The starting design was a nanobody directed at a Rap1a immunity protein domain-containing protein from Thalassospira sp.

Target sequence: MKRLLCTILLSLVVLPSANADTGNDLLSMCSDSRDEAQLYCVTYINGIVDGLSIVPNKTFCAPTGVDWRQVRDISIEYINGLPEFRHVLAAILVNSAMTEAFPCQN

Starting nanobody: QVQLQESGGGLVQAGGSLRLSCAVSGITVKNYIHYWYRQAPGKQRELVAIIFVLDYTSYADSAKGRFTISRDNTKNTVYLQMDNLKPEDTAVYYCNARIRGRDYWGQGTQVTVSS

Modelled complex:
Amino acid sequence: MKRLLCTILLSLVVLPSANADTGNDLLSMCSDSRDEAQLYCVTYINGIVDGLSIVPNKTFCAPTGVDWRQVRDISIEYINGLPEFRHVLAAILVNSAMTEAFPCQN
Amino acid sequence: QVQLQESGGGLVQAGGSLRLSCAVSGITVKNYIHYWYRQAPGKQRELVAIIFVLDYTSYADSAKGRFTISRDNTKNTVYLQMDNLKPEDTAVYYCNARIRGRDYWGQGTQVTVSS
């Protein structure tokens, strides 16, 4: 009976450092016409907005009826309007876009 | 009503420094994004510095390392510290905020850098 020695070749995979996406990275995802890229674009932006909407010191207050399409469009328009600043973190840019559109006042 | 008013401009020799102030009323500066723009004669207005929510800052390449945007929440004032000034920094400087799709501008303050 031959013992099958399955030699698992454990290759050392050098993973890149995990970094938060920039405005450039977000625009790249959002400009890709493939359905999966568009889903990532919308999901990424909505994840940022949902996370920031529940913090105690939130800076934006979206009214009832604002949907994910409007959130996406506000965010993309803001980032497109700042070409020299697109290297800023996407979370900062999305938060700022929503704050300018829907400030909480005070 | 939201009002912005710049001050602190003037004539300075190259290599010198100025601090511009933007006095803000009608909103709390802490909760909004503020911008510094400049416009030289015959040129388009250009964005030079941003202070984002949570006090993150960013600068145009022409300003990076020389200009510092900040705010003082107790005085409700936004600042632009300008160091190592060059003749090409000569412009009218404007502070700006955008609220619900409307831009609010100050009247501007002249900065003139002589060689």

All structures and binding effects described here were computed, and none was measured experimentally. Numbering is sequential along each chain, without an antibody scheme.

The nanobody's CDR2 and framework Leu47 covered a hydrophobic target patch of Leu82, Phe85, Val88, Ile92 and Leu93. CDR1 lay against the target helix bearing Ser96, Thr99 and Glu100, while CDR3 reached target Glu100 and Pro103. Each round made swaps in the nanobody and was compared with the reference, the best design up to then.

## Round 1: position 99

The swap p.Ile99Arg replaced a CDR3 residue that grazed target Glu100 and Pro103. Predicted affinity was much lower. No reliable pose emerged, and such slight original contacts did not explain the loss.

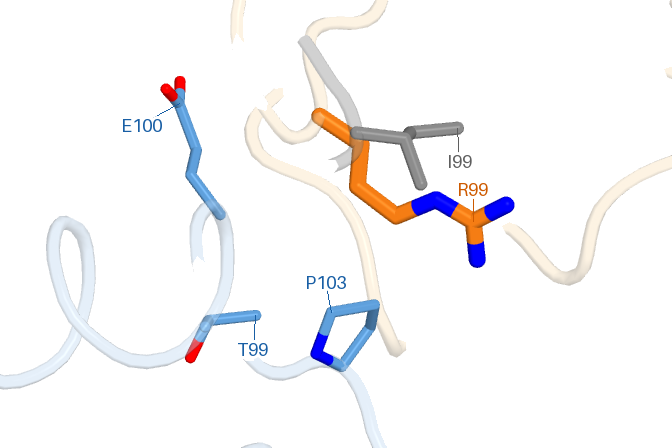
The p.Ile99Arg swap near target Glu100 and Pro103, with the old side chain gray, the new one orange and target residues blue. Throughout, dashed lines are the polar contacts of just the one model drawn; only those that persist from model to model count as bonds in the text.

## Round 2: position 100

Nanobody Arg100, changed by p.Arg100Asn, shared a backbone hydrogen bond with target Glu100, packed on target Pro103 and hydrogen-bonded to its backbone. The variant scored below the reference. Asparagine kept the Glu100 bond and the packing, but bonded to the backbone of target Ala101 instead of Pro103, perhaps a poorer exchange forced by its shorter reach.

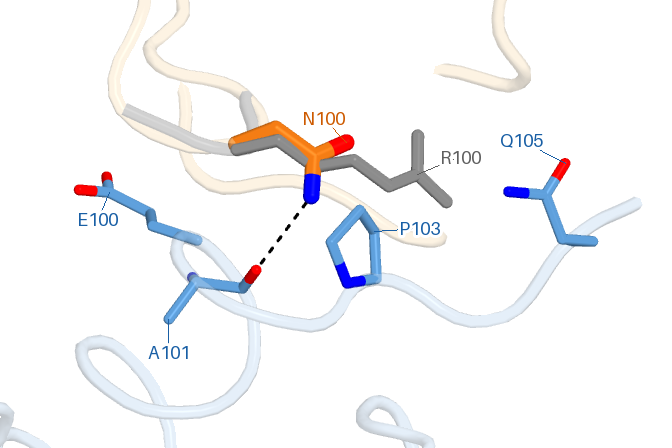
The p.Arg100Asn swap beside target Glu100, Ala101 and Pro103.

## Round 3: all three CDRs

Next came p.Tyr35His + p.Tyr56Phe + p.Ser58Ile + p.Arg100Phe. Tyr35 had hydrogen-bonded to target Tyr78 and Glu100, Tyr56 touched target Ile92, Ser58 met target Phe85, and Arg100 held target Glu100 and Pro103. The set was predicted to be severely damaging and gave no dependable pose. Histidine may have been too short for Tyr35's bonds, though no swap was isolated.

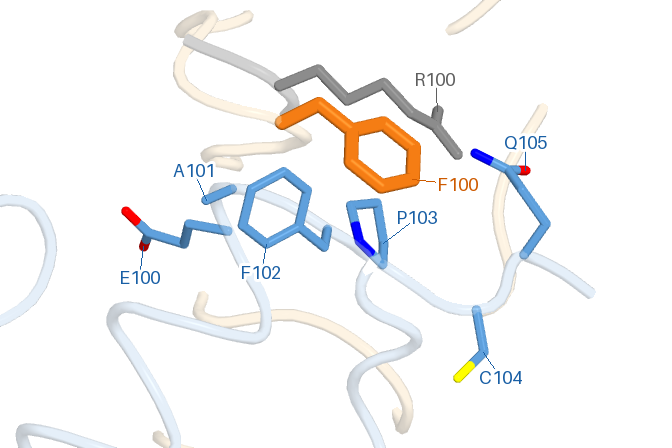
The p.Arg100Phe swap, overlaid on the earlier pose, near target Glu100 and Pro103.

## Round 4: position 100

In p.Arg100His, an imidazole ring replaced the arginine bonded to the target backbone at Glu100 and Pro103. This scored far below the reference, with no convincing placement. The short, stiff side chain possibly could not reproduce the bond to Pro103.

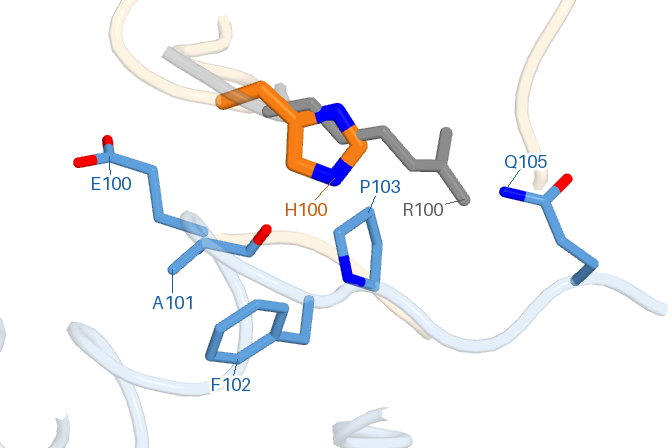
The p.Arg100His swap near target Glu100, Ala101 and Pro103.

## Round 5: position 29

The swap p.Val29Asn altered a CDR1 residue with no consistent target contact. It was predicted to be advantageous and became the reference. Asn29 only brushed target Thr59, Pro103, Cys104 and Asn106, but other packing appeared: Asn31 on target Thr59, Phe52 on target Tyr78 and Val53 on target Ser96. The benefit may therefore have been indirect, through better seating of the loops.

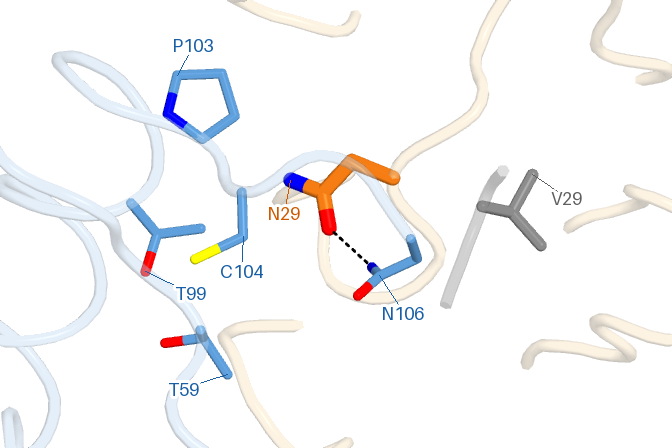
The p.Val29Asn swap near target Thr59, Pro103 and Asn106, with the old binder overlaid on the new pose.

## Round 6: position 53

CDR2 Val53 rested on target Asn95, Ser96 and Thr99 before p.Val53Pro. Predicted affinity fell sharply. Proline packed on target Thr59, Ser96 and Thr99, but Ile33 lost target Thr99 and Glu100, and Tyr35 lost its bond to target Tyr78. In this setting, the rigid ring apparently disturbed neighbouring CDR1.

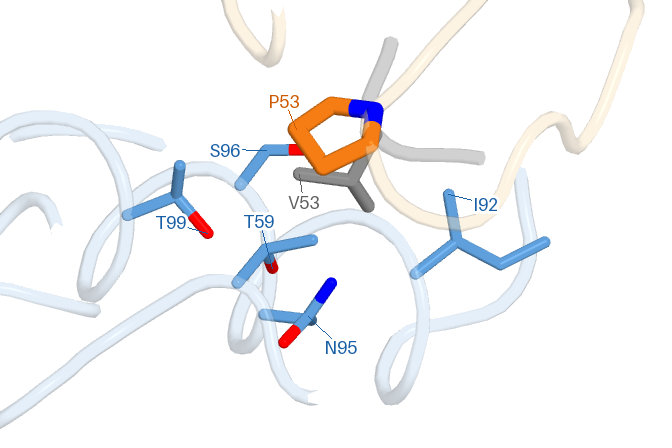
The p.Val53Pro swap against target Thr59, Ser96 and Thr99.

## Round 7: CDR1 and CDR2

This round combined p.Thr28Ile + p.Asn29Ser + p.Asn31Asp + p.Val53Gly. Thr28 and Asn29 had skimmed the target around Asn106, Asn31 touched target Thr59, and Val53 lay on the helix at target Ser96. The variant scored far below the reference and could not be placed reliably. Glycine's missing side chain was one plausible cause.

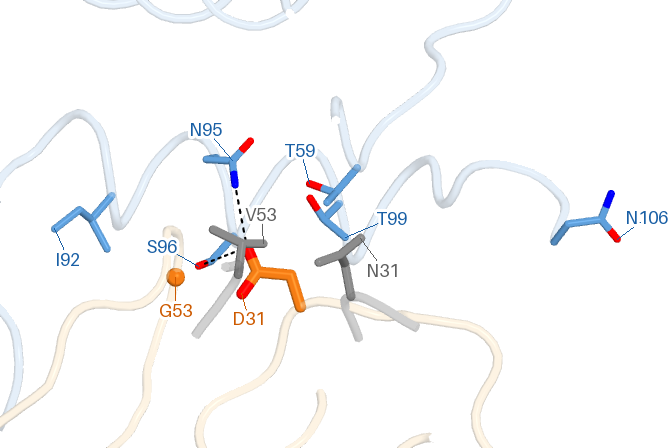
The p.Val53Gly and p.Asn31Asp swaps near target Thr59, Ser96 and Thr99.

## Round 8: all three CDRs

The swaps were p.Ile33Val + p.Val53Pro + p.Arg98Lys + p.Ile99Arg. Ile33 had packed on target Ser96, Thr99 and Glu100, with Val53 alongside on the same helix. Arg98 touched target Glu100, and Ile99 grazed target Glu100 and Pro103. Predicted affinity was higher, and this became the reference, retaining Asn29.

Val33 kept target Ser96 and Glu100, Pro53 met target Thr59, Ser96 and Thr99, Lys98 stayed on target Glu100, and Arg99 packed on target Pro103. Phe52 lost target Tyr78. Both Pro53 and Arg99 had scored poorly as single swaps, so context mattered. The smaller Val33 may have made room for proline, but no swap could be credited individually.

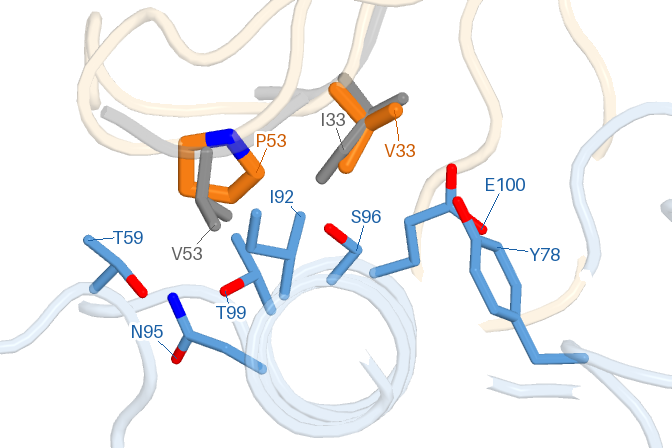
The p.Val53Pro and p.Ile33Val swaps against target Ser96, Thr99 and Glu100.

## Round 9: position 53

The swap p.Pro53Ser removed the ring lying on target Thr59, Ser96 and Thr99. It was predicted to be strongly damaging. Serine formed hydrogen bonds with target Asn95 and Ser96, and Tyr56 gained target Val88, but Asn31 and Leu54 both lost target Thr59. Polar groups must shed water to pair up, so the new bonds probably could not repay the lost packing.

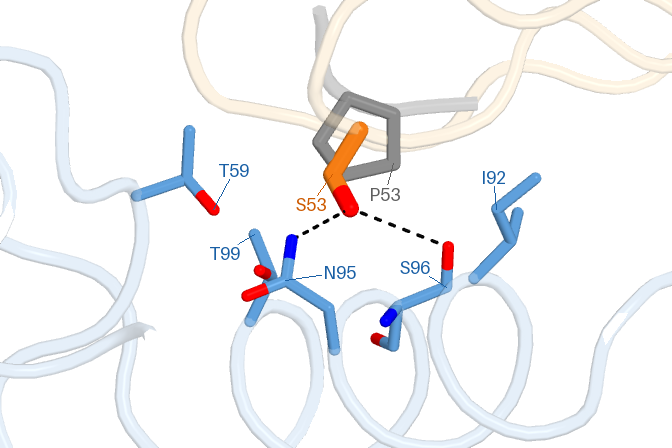
The p.Pro53Ser swap beside target Thr59, Asn95 and Ser96.

## Round 10: CDR1 and CDR2

In p.Thr28Ser + p.Asn29Glu + p.Ile50Met + p.Ser58Leu, Thr28 and Asn29 had lain by target Asn106, Ile50 on target Leu82 and Phe85, and Ser58 on Phe85. Predicted affinity was far lower, and the pose was unresolved. Longer side chains may have crowded target Phe85.

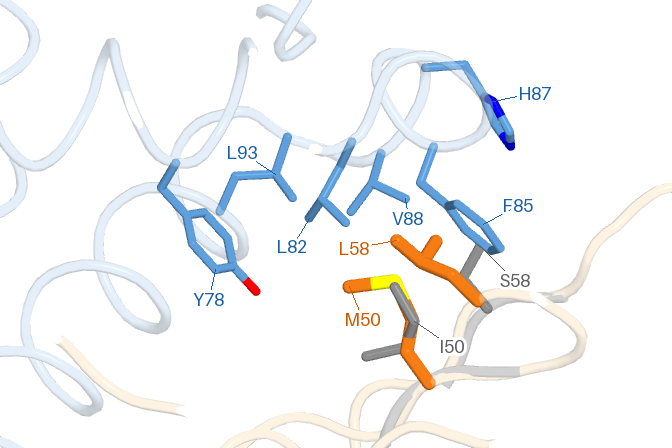
The p.Ile50Met and p.Ser58Leu swaps, overlaid on the earlier pose, near target Leu82 and Phe85.

## Round 11: CDR1 and CDR2

Next was p.Thr28Ile + p.Phe52Tyr + p.Leu54Asn + p.Tyr56Asp. Thr28 had touched target Asn106, Leu54 target Thr59, and Phe52 target Val88, Ile92 and Leu93, sharing Ile92 with Tyr56. The variant scored well below the reference, without a credible pose. Polar and charged groups probably suited this hydrophobic patch poorly.

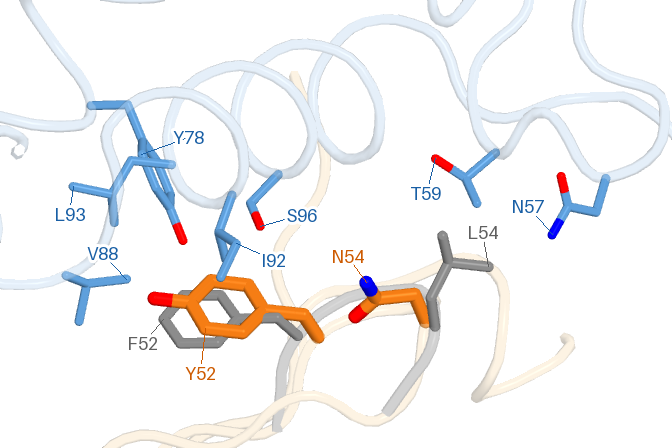
The p.Phe52Tyr and p.Leu54Asn swaps, overlaid on the earlier pose, near target Thr59, Ile92 and Leu93.

## Round 12: CDR1 and CDR3

The set p.Thr28Asn + p.Lys30Ser + p.Tyr35Asn + p.Arg100Tyr changed Thr28 by target Asn106, the non-contacting Lys30, Tyr35 bonded to target Tyr78 and Glu100, and Arg100 on target Glu100 and Pro103. It was predicted to be highly damaging. The nanobody shifted, leaving Asn35 grazing target Phe85 and Tyr100 on target Glu77 and Gly81, while Val33 left target Ser96 and Glu100. Losing Tyr35's bonds may have released the pose.

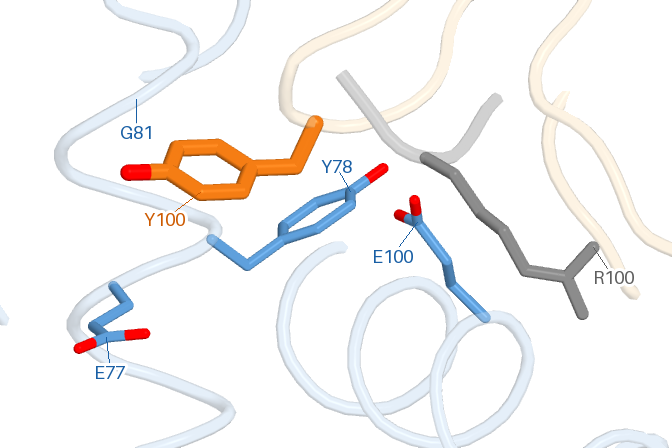
The p.Arg100Tyr swap near target Glu77, Gly81 and Glu100, with the old binder overlaid on the new pose.

## Round 13: position 100

The swap p.Arg100Gly removed a side chain that packed on target Pro103 but, in this reference, no longer hydrogen-bonded to it. It was predicted to be tolerated, without displacing the reference. Glycine kept the backbone bond to target Glu100, and Arg99 gained a bond to the backbone of target Cys104. With Arg99 present, the neighbouring arginine seemed dispensable.

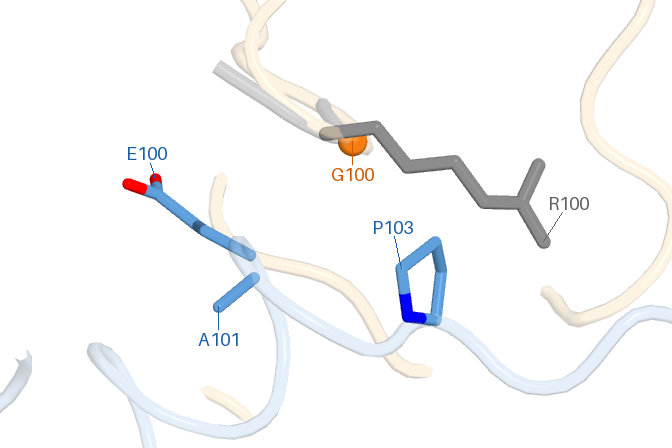
The p.Arg100Gly swap beside target Glu100 and Pro103.

## Round 14: CDR1 and CDR2

Before p.Asn31Ile + p.Ile50Leu + p.Pro53Ser + p.Tyr56Phe, Asn31 and Pro53 shared target Thr59, Ile50 touched target Leu82 and Phe85, and Tyr56 met target Ile92. Predicted affinity dropped steeply. Phe56 kept its contact, but Leu50 lost target Leu82. Although Tyr32 gained target Thr59, positions 31, 53 and 54 all left it. Ser53 bonded as in round 9 and might alone have explained the decline.

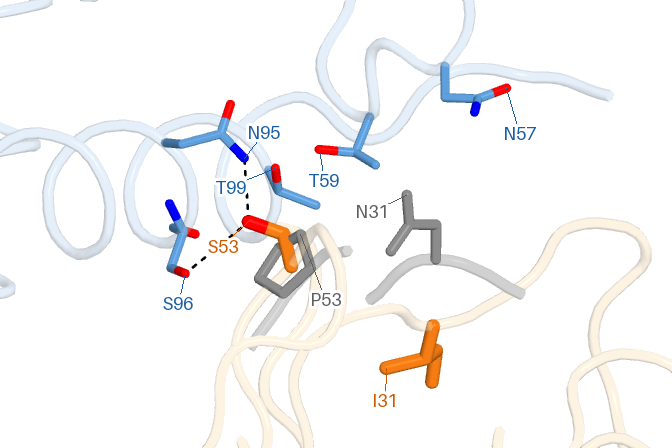
The p.Pro53Ser and p.Asn31Ile swaps near target Thr59, Asn95 and Ser96.

## Round 15: position 58

With p.Ser58Ala, a residue against target Phe85 lost its hydroxyl. Predicted affinity was essentially unchanged, and the reference stood. Alanine packed on the same ring, suggesting the hydroxyl added little.

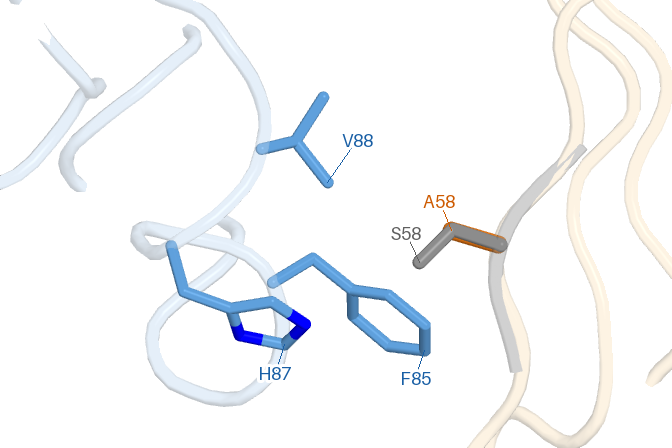
The p.Ser58Ala swap against target Phe85.

## Round 16: all three CDRs

The swaps p.Asn31Ser + p.Val33Leu + p.Tyr59Ile + p.Lys98Asp affected residues touching, respectively, target Thr59, Ser96 and Glu100, Phe85 (lightly), and Glu100. The variant scored far below the reference, with no trustworthy pose. Repulsion between Asp98 and target Glu100 was a plausible contributor.

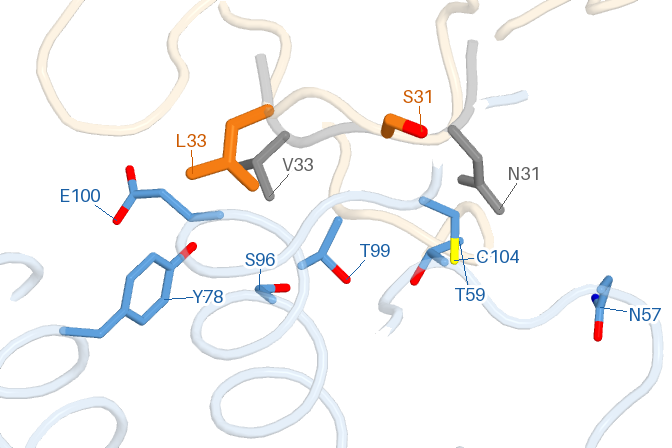
The p.Val33Leu and p.Asn31Ser swaps near target Thr59, Ser96 and Glu100.

## Round 17: CDR1 and CDR2

In p.Asn31Gly + p.Pro53Arg + p.Leu54Phe + p.Tyr59Leu, Asn31, Pro53 and Leu54 had clustered on target Thr59, while nanobody Tyr59 brushed target Phe85. The combination was predicted to be very damaging, and its placement was uncertain. Bulky arginine and phenylalanine may have overfilled the site.

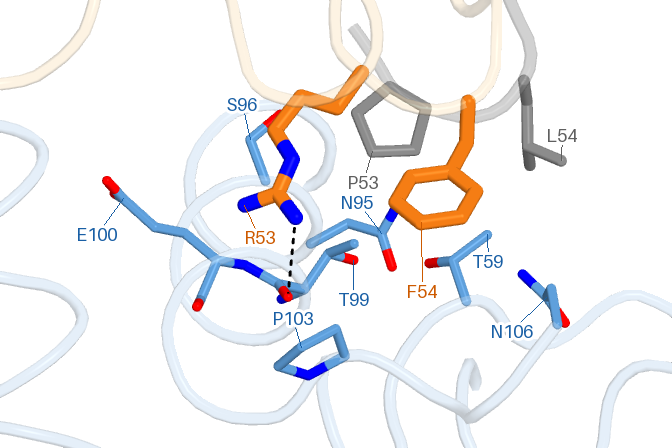
The p.Pro53Arg and p.Leu54Phe swaps near target Thr59, Ser96 and Thr99.

## Round 18: position 103

The swap p.Asp103Glu lengthened a CDR3 residue with no lasting target contact. It scored level with the reference, which was kept. Glutamate preserved the charge and likewise stayed clear of the target.

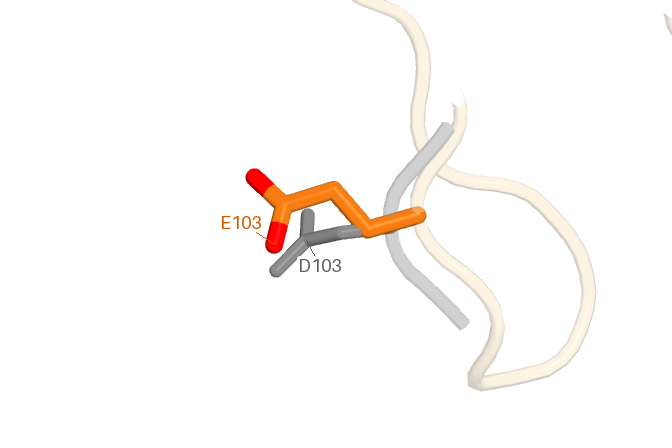
The p.Asp103Glu swap, with no target residue close enough to draw.

## What the predictions favored

The best design was that of round 8, carrying p.Val29Asn + p.Ile33Val + p.Val53Pro + p.Arg98Lys + p.Ile99Arg. Its interface was modelled with confidence, and its predicted affinity was far higher than at the start.

Final nanobody: QVQLQESGGGLVQAGGSLRLSCAVSGITNKNYVHYWYRQAPGKQRELVAIIFPLDYTSYADSAKGRFTISRDNTKNTVYLQMDNLKPEDTAVYYCNAKRRGRDYWGQGTQVTVSS

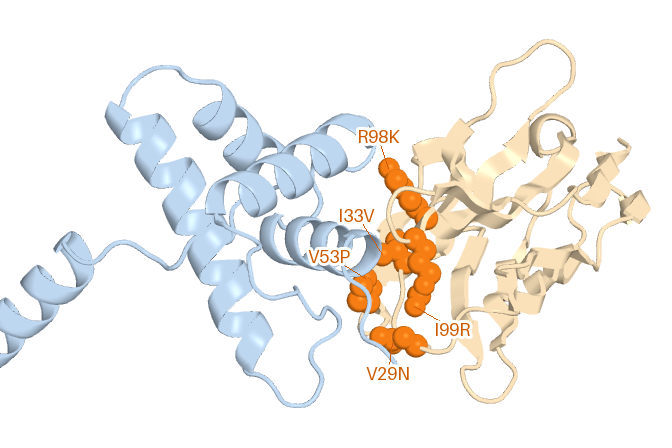
The final complex, with the target pale blue, the binder pale orange and side chains differing from the start as orange spheres.

The predictions favored nonpolar cover from nanobody Leu47, Ile50, Phe52 and Tyr56 over the target patch around Phe85 and Ile92, with serine or alanine at 58. Around target Glu100, the best design kept Tyr35's hydrogen bonds, a compact Val33, a positive Lys98 and a backbone bond from position 100, where glycine sufficed in that design. Target Thr59 was enclosed by Asn31, Pro53 and Leu54, with Asn29 nearby. Pro53 and Arg99, the latter on target Pro103, were favored only when introduced together with Val33 and Lys98.

The clearest swap to avoid was serine at 53, which traded packing for hydrogen bonds. Shortening Tyr35, crowding target Phe85, adding polarity over target Ile92 and placing an acid beside target Glu100 also appeared unfavorable, although these were tested only in combinations.